The target was a DUF190 domain-containing protein from the TACK group of archaea. The site in question lay mainly along a helical stretch of its surface, bordered by another helix, a loop and parts of nearby strands.

The target sequence, which may be one domain of the protein, was: MRTLDMWSLVIRIKRNDTFKGKRVHNMILDILKKGNISGATVWTGVSGYGKRGKSNFQIEGISVNMPLIIEVIDDLEKIESILPEIKEIIGDNGLVTVHKTGVV

The starting design was a nanobody (VHH) of 120 residues: QVQLVESGGGLVQAGGSLRLSCAASGSSISSYIMGWYRQAPGKQRELVAAIQRSGTTNYGDFVKGRFTISRGNAKNTVYLQMNSLSVEDTAVYYCAAWRVLESGALEYYWGQGTQVTVSS

Here is the predicted structure of the unmutated complex.
């Protein structure tokens, strides 16, 4: 049995990040739609650390700058087409990874 | 191992047009996504236009309708036709080529840039 070869794009940012006055995650979702990406899953992290220090979600309902993960699984060419715009928005304030994956 | 050389920049009056060219060497552009970026003084570099291997194009929000990207694979050259230019379009314009390899590695190349100056 052979899996369908697809690609995974994973975008790691913080929920409240902004770029030119707009929320980064909203800008990213708009870019994905413009690139005809079939869908995206958005996850909220509960804790993390990186270049901008630690972040925590300690109490439900309190607004904190939690980790946010956007995952896309799609064709390589679709993902490639939107990578430069994603990278420009995120810069050094997040992490963008791509890898080949099999879909069952 | 792709070298990119931009040309066609210069001084142009507002409302005018320019055609930028990006000649590639070392490898065929047919296997790459090609694009144009620009950077004005004091601003971040921003995507102007990209064209996929399939020919599908996309543009920065500020560009839609005024600029057209195209590729001539036989001439190993990518073009940017720029119409209805305004002072806000003044920047250094860079050609780029990129692809994601089977390994997941991003292959990415830049030209040295060509200056576009729009006078009022």
């Amino acid at each position: 049995m052979r899996t369908l070869d697809m690609w995974s794009l994973v975008i790691r940012i913080k929920r409240n990040d902004t770029f030119k006055g707009k929320r980064v995650h909203n800008m990213i979702l708009d870019i994905l739609k413009k690139g005809n990406i079939s869908g995206a899953t958005v996850w909220t992290g509960v804790s993390g650390y990186g270049k901008r220090g630690k972040s925590n979600f300690q109490i439900e309902g309190i607004s904190v700058n939690m980790p946010l993960i956007i995952e896309v699984i799609d064709d390589l060419e679709k993902i490639e087409s939107i990578l430069p715009e994603i990278k420009e928005i995120i810069g050094d304030n997040g992490l963008v990874t791509v890898h080949k994956t099999g879909v069952v | 191992q792709v070298q990119l050389v931009e040309s066609g920049g210069g001084l142009v009056q507002a409302g005018g047009s320019l055609r930028l060219s990006c000649a590639a060497s070392g490898s065929s552009i047919s296997s790459y996504i090609m694009g144009w970026y620009r950077q004005a003084p004091g601003k971040q570099r921003e995507l102007v236009a990209a064209i996929q291997r399939s020919g599908t194009t996309n543009y920065g929000d500020f560009v839609k309708g005024r600029f057209t990207i195209s590729r001539g694979n036989a001439k190993n050259t990518v073009y940017l036709q720029m119409n209805s230019l305004s002072v806000e379009d003044t920047a250094v314009y860079y050609c780029a080529a990129w692809r994601v390899l089977e390994s997941g590695a991003l292959e990415y190349y830049w030209g040295q840039g060509t200056q576009v100056t729009v006078s009022s």

All structures and binding outcomes described here were computed, not measured. Residues are numbered sequentially along each chain, without an antibody numbering scheme, and CDR1, CDR2 and CDR3 are the nanobody's variable loops. Each step was made on the best design so far, and its edits were carried forward only if they improved on it.

The first step put tyrosine in place of Arg99 in the binder's CDR3. The starting design could not be placed reliably on the target, so the arginine had no assignable partners. Following this edit, the binder was predicted to bind less tightly. Its position remained uncertain, leaving no contacts to explain the decline.

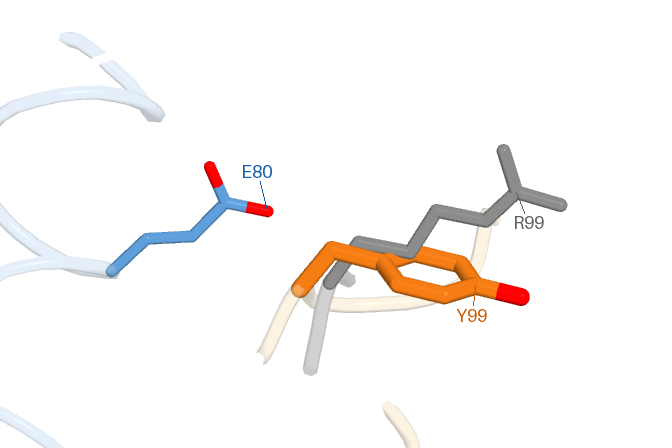
Tyrosine (orange) in place of the binder's Arg99 (gray), with the target's Glu80 in blue. Dashes in these pictures mark polar contacts in a single prediction; the description keeps to bonds found in a majority of the models.

The second step put tyrosine in place of Gln52 in CDR2, whose partners were likewise unknown. Against the target, this variant was predicted to perform about on par with the starting design. Again no dependable arrangement of the two proteins emerged, and the glutamine stayed.

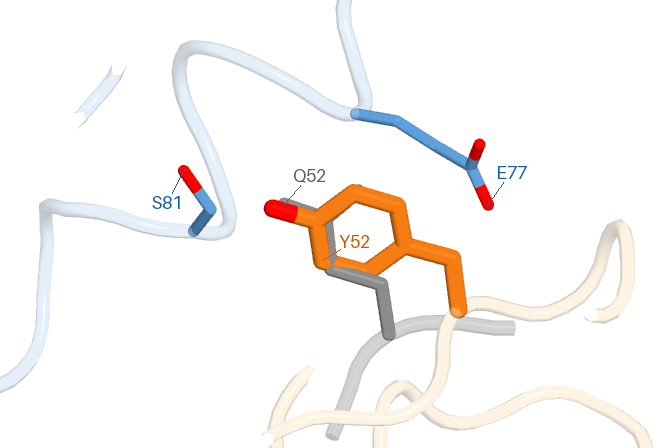
Tyrosine in place of the binder's Gln52, with the target's Glu77 and Ser81.

Next came leucine in place of Tyr108 in CDR3, another residue without assignable contacts. The variant's predicted engagement with the target intensified greatly, and the edit was carried forward. The binder now took up a defined position, with Leu108 resting against the target's Lys87. A lysine offers a hydrocarbon stem beneath its charged tip, and leucine probably fitted beside it more easily than a broad aromatic ring.

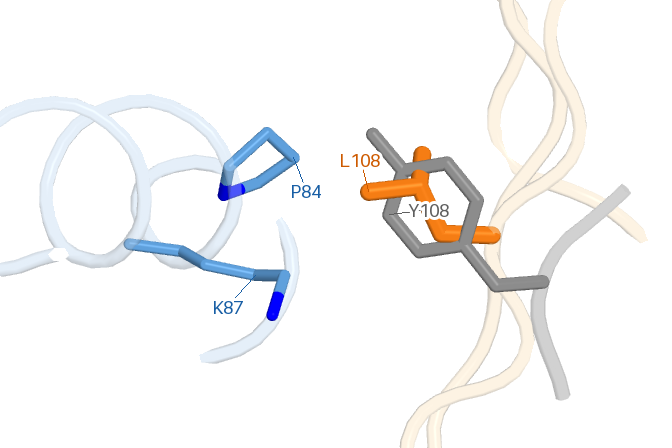
Leucine in place of the binder's Tyr108, with the target's Pro84 and Lys87.

The fourth step put isoleucine in place of Leu106, a CDR3 residue that only grazed the target's Leu83 and Lys87. With this edit, the binder was expected to bind less tightly than the best design so far. The isoleucine lay against the target's Leu83 and Val98, seemingly suitable nonpolar contacts that did not explain the loss. Its branch close to the backbone may have suited the loop less well.

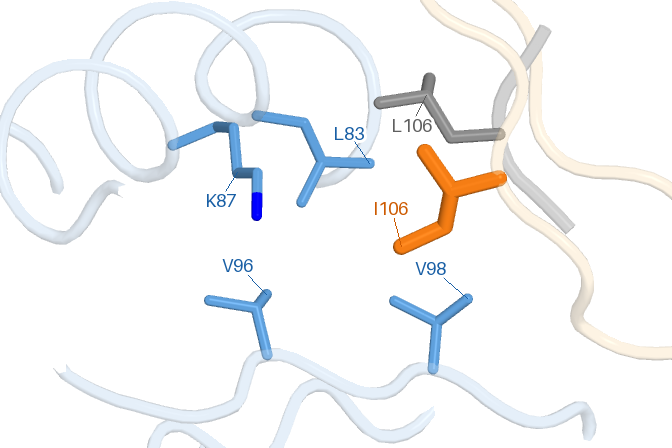
Isoleucine in place of the binder's Leu106, with the target's Leu83, Lys87, Val96 and Val98.

The fifth step put asparagine in place of Ile33 in CDR1, which lay against the target's Glu80. In the predictions, this variant performed far better than the best design so far, and the edit was kept alongside Leu108. Asn33 formed a hydrogen bond to that glutamate. In the binder's framework, Gln44 came to touch the target's Met27, and Arg45 settled against the target's Glu88 in a salt bridge. An amide can donate a hydrogen bond to a carboxylate, whereas a hydrocarbon merely screens it from water, and this better match may have helped seat the whole binder.

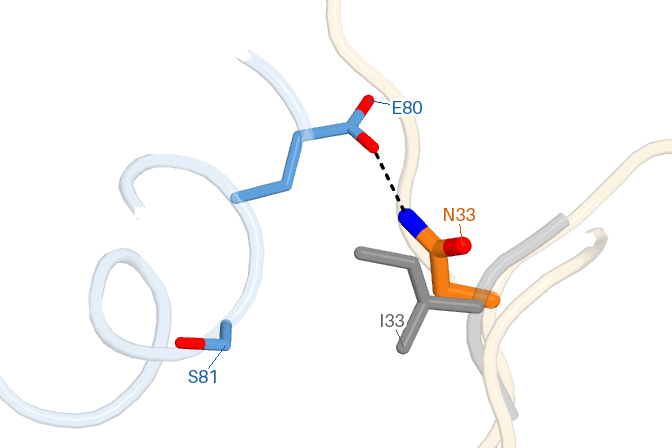
Asparagine in place of the binder's Ile33, with the target's Glu80 and Ser81.

The sixth step combined lysine in place of Arg53 in CDR2 with leucine in place of Trp98 in CDR3. The arginine had formed a salt bridge with the target's Glu80, while the tryptophan had hydrogen-bonded to that residue's backbone and leaned on the target's Pro84. Predicted engagement faded sharply, and neither edit was kept. The binder could no longer be positioned with confidence. Disturbing two partners of Glu80 at once was a plausible cause, but the effects of the edits could not be separated.

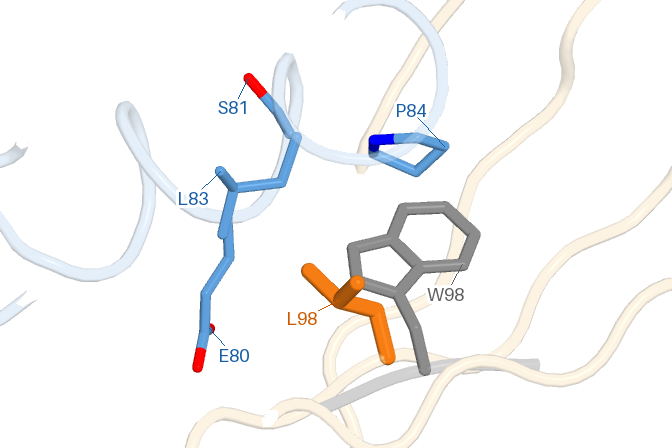
Leucine in place of the binder's Trp98, with the target's Glu80, Ser81, Leu83 and Pro84.

The seventh step put histidine in place of Val100 in CDR3. The valine nestled among the target's Trp7, Leu76, Glu80 and Val98, and its backbone hydrogen-bonded to Glu80. Following the edit, the binder was predicted to bind far less tightly. Histidine still touched Trp7, Leu76 and Glu80 and hydrogen-bonded to the last, but the contact with the target's Val98 disappeared, as did a salt bridge between the binder's Glu102 and the target's Lys100. The larger, polar ring probably fitted this mostly nonpolar patch poorly and displaced the neighboring part of the loop.

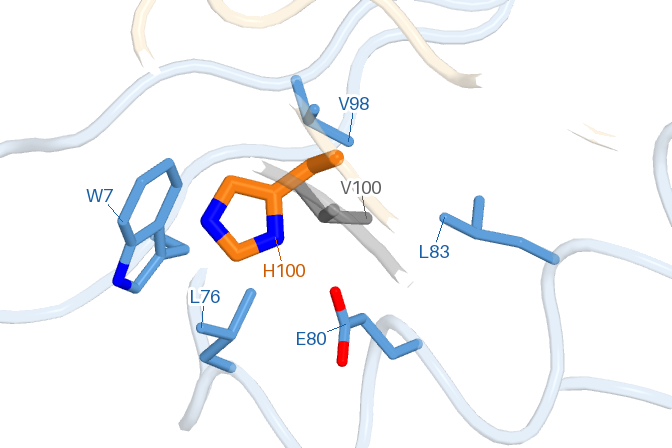
Histidine in place of the binder's Val100, with the target's Trp7, Leu76, Glu80, Leu83 and Val98.

The eighth step put glycine in place of Trp98, the binder residue that spanned the target's Pro84 and the backbone of Glu80. This variant was computed to perform far worse than the best design so far. No reliable arrangement of the complex remained. Having no side chain, glycine probably left a gap over the proline and also loosened CDR3.

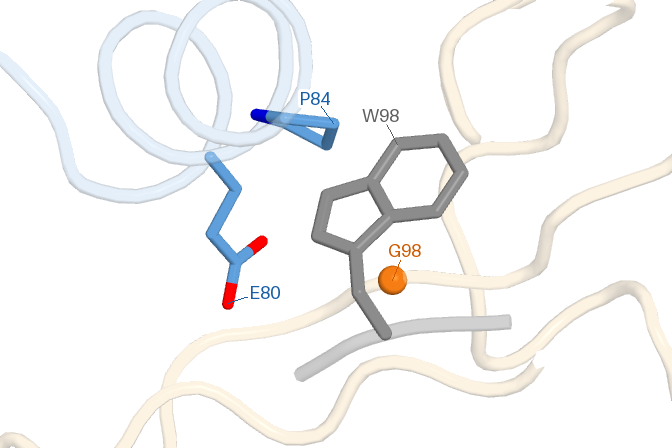
Glycine in place of the binder's Trp98, with the target's Glu80 and Pro84.

The ninth step put isoleucine in place of Trp98, again removing the ring that met the target's Glu80 and Pro84. Predicted engagement remained about steady, so tryptophan was retained. Isoleucine pressed against both target residues without the hydrogen bond. The binder's Asn33 drew against Glu80, and its Asn33 and Tyr37 gained hydrogen bonds to the target's backbone at Glu77 and Ser81, respectively. Meanwhile, the binder's Tyr37 and Arg45 ceased to lie against the target's Glu85 and Glu88, and its Gln52 lost a hydrogen bond to the Glu77 backbone. Nonpolar bulk of a suitable shape apparently sufficed, with the surrounding gains and losses roughly balancing.

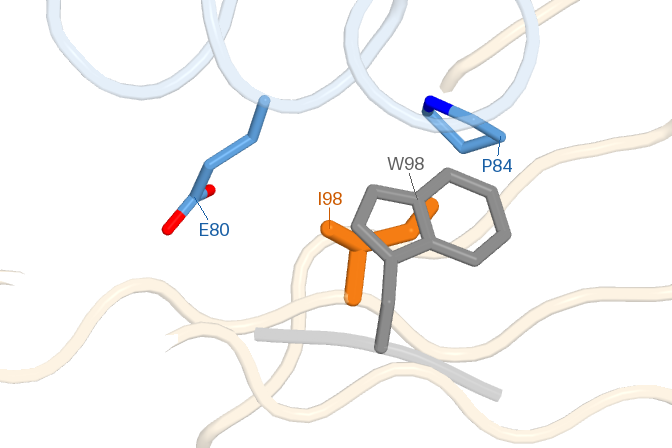
Isoleucine in place of the binder's Trp98, with the target's Glu80 and Pro84.

The tenth step put valine in place of the binder's Asn33, which hydrogen-bonded to the target's Glu80. After this edit, the binder was expected to hold the target less tightly. Valine touched the glutamate but could not bond to it. The framework also lost contacts, from Gln44 to the target's Met27, from the Leu47 backbone to the target's Glu85, and from Trp110 to the target's Pro84. As with the original isoleucine, a nonpolar side chain seemed a poor partner for the carboxylate.

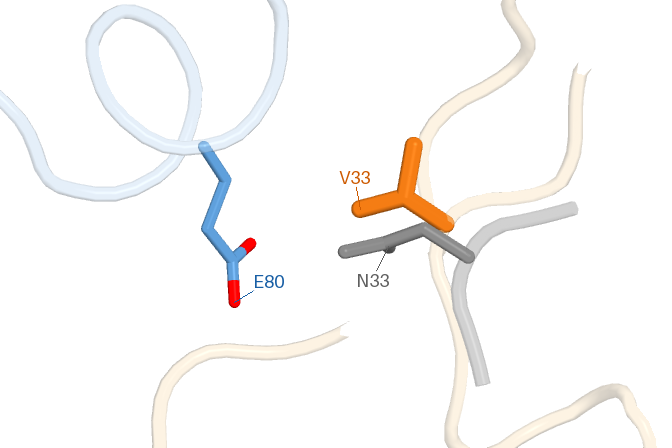
Valine in place of the binder's Asn33, with the target's Glu80.

The eleventh step paired lysine in place of Ser54 in CDR2 with threonine in place of Leu108. The serine had hydrogen-bonded to the target's Glu77, and the leucine had covered the target's Pro84 and Lys87. Against the target, the variant was predicted to perform far worse. Lys54 lay along Glu77 and formed a salt bridge with it, and the binder's Asp61 paired with the target's Lys34. Thr108, however, made no lasting contact, and the framework lost interactions with the target's Met27 and Glu85. The loss of nonpolar contact may have outweighed the new charge pairs, although neither edit was examined alone.

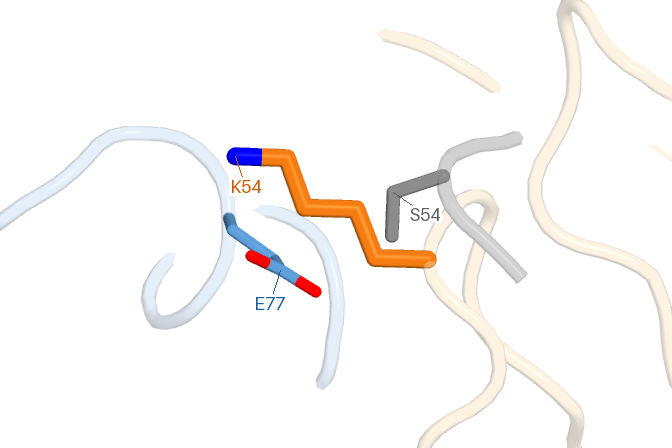
Lysine in place of the binder's Ser54, with the target's Glu77.

The twelfth step put arginine in place of the binder's Trp98, over the target's Pro84 and the Glu80 backbone. Modelled engagement fell steeply. Arginine still touched the proline, and the binder's Asn33 gained contacts with the target's Glu77, Glu80 and Ser81. Yet the bond to the Glu80 backbone was gone, the binder's Gln52 and Ser54 lost their hydrogen bonds to Glu77, and its Arg45 no longer rested on the target's Glu88. Since isoleucine had managed without that backbone bond, the likelier difficulty was a flexible, charged side chain at a spot suited to nonpolar bulk.

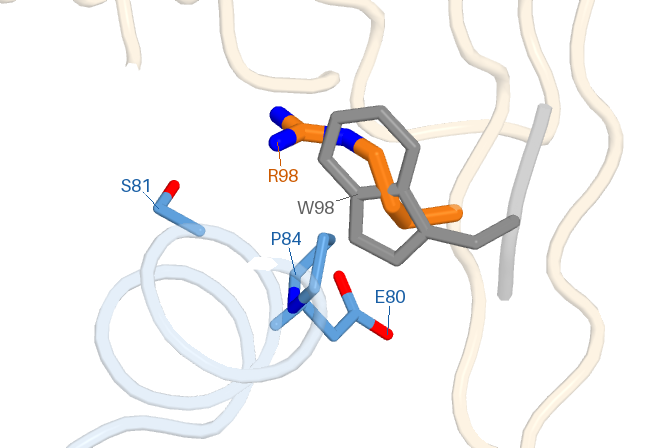
Arginine in place of the binder's Trp98, with the target's Glu80, Ser81 and Pro84.

The thirteenth step put tyrosine in place of Asn33, the CDR1 hydrogen-bond partner of the target's Glu80. The resulting binder was predicted to bind much less tightly. The ring lay across the target's Glu80 and Ser81 without a hydrogen bond. The binder's Gln44 left the target's Met27, and its Leu47 and Gln52 lost their bonds to the target's Glu85 and Glu77. Tyrosine can donate a hydrogen bond, but it was probably too long to do so here and may have wedged the surfaces apart.

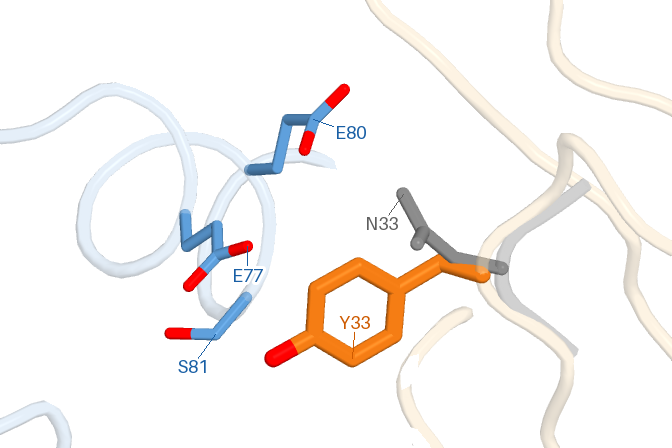
Tyrosine in place of the binder's Asn33, with the target's Glu77, Glu80 and Ser81.

The fourteenth step put phenylalanine in place of the binder's Leu108, which sat against the target's Pro84 and Lys87. By prediction, this variant performed far worse than the best design so far. Phenylalanine met the same residues, but the framework's Tyr37, Gln44 and Arg45 lost their close fit against the target's Glu85, Met27 and Glu88, respectively. Taken with the original tyrosine, this suggested that an aromatic ring here hindered the seating of the framework, with or without a hydroxyl group.

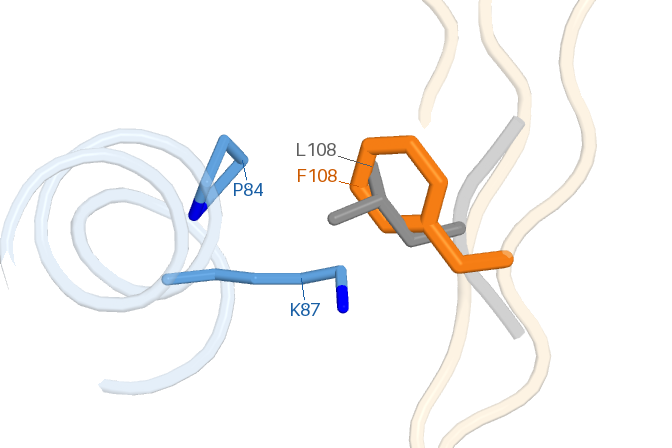
Phenylalanine in place of the binder's Leu108, with the target's Pro84 and Lys87.

The fifteenth step put aspartate in place of Glu102, the CDR3 residue that formed a salt bridge with the target's Lys100. Engagement was expected to remain much the same, and glutamate was retained. The shorter aspartate only brushed the target's Trp7 and Lys100. The salt bridge therefore probably contributed little, as is common for charge pairs open to water.

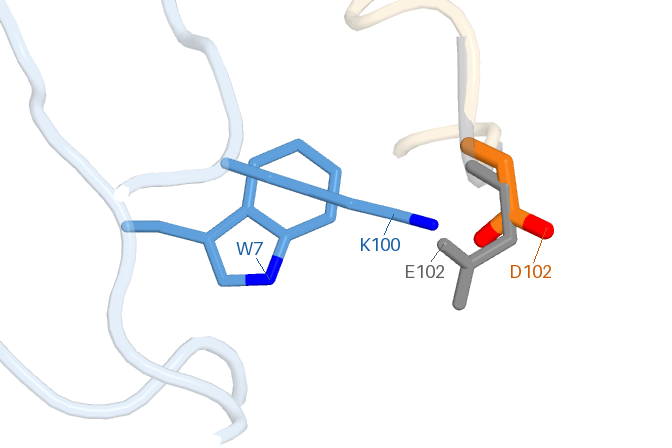
Aspartate in place of the binder's Glu102, with the target's Trp7 and Lys100.

The sixteenth step combined leucine in place of Ser31 in CDR1 with methionine in place of Gln52 in CDR2. The serine had no persistent contact with the target, while the glutamine lay against the target's Glu77 and hydrogen-bonded to its backbone. Following these edits, the binder was predicted to bind more tightly, and both were kept. Leu31 also found no lasting partner, whereas Met52 gave up the hydrogen bond and stretched along the target's Glu77, Glu80 and Ser81. The flexible methionine may have followed the helix surface more closely, but neither edit could be credited on its own.

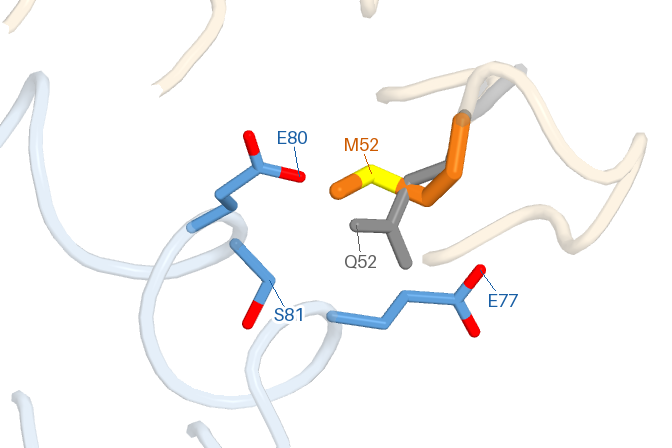
Methionine in place of the binder's Gln52, with the target's Glu77, Glu80 and Ser81.

The best design overall thus carried Leu31, Asn33, Met52 and Leu108. It ranked far above the start, and its interface was predicted with confidence. Its sequence was: QVQLVESGGGLVQAGGSLRLSCAASGSSISLYNMGWYRQAPGKQRELVAAIMRSGTTNYGDFVKGRFTISRGNAKNTVYLQMNSLSVEDTAVYYCAAWRVLESGALELYWGQGTQVTVSS

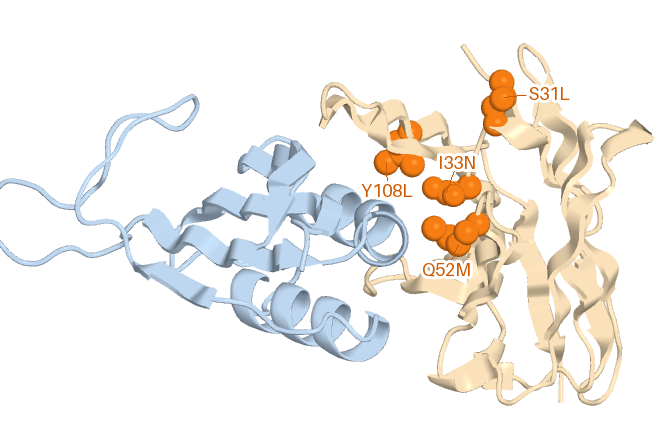
The whole final complex, with the target in pale blue, the binder in pale orange and the side chains that differ from the start as orange spheres.

Taken together, the predictions favored a binder that followed the target's helical stretch from Glu77 to Glu88, giving its glutamates polar partners and covering Pro84 with nonpolar side chains. The target's Glu80 was central, met by the binder's small amide at position 33, the positive charge of Arg53 and the backbone of Val100. The binder's Ser54 and Thr56 hydrogen-bonded to the target's Glu77, with Met52 alongside. The framework shared the work, with Tyr37, Arg45, Leu47 and Trp110 addressing the target's Pro84, Glu85 and Glu88, and Gln44 reaching the target's Phe19 and Met27.

In CDR3, the predictions favored tryptophan or isoleucine at position 98, a compact valine at 100, and leucine at both 106 and 108, while either acidic residue served at 102. They disfavored nonpolar or bulky side chains at binder position 33, glycine or arginine at 98, histidine at 100, isoleucine at 106 and aromatic rings at 108. Above all, they favored side chains that matched the local chemistry while being of a size that left the rest of the interface seated.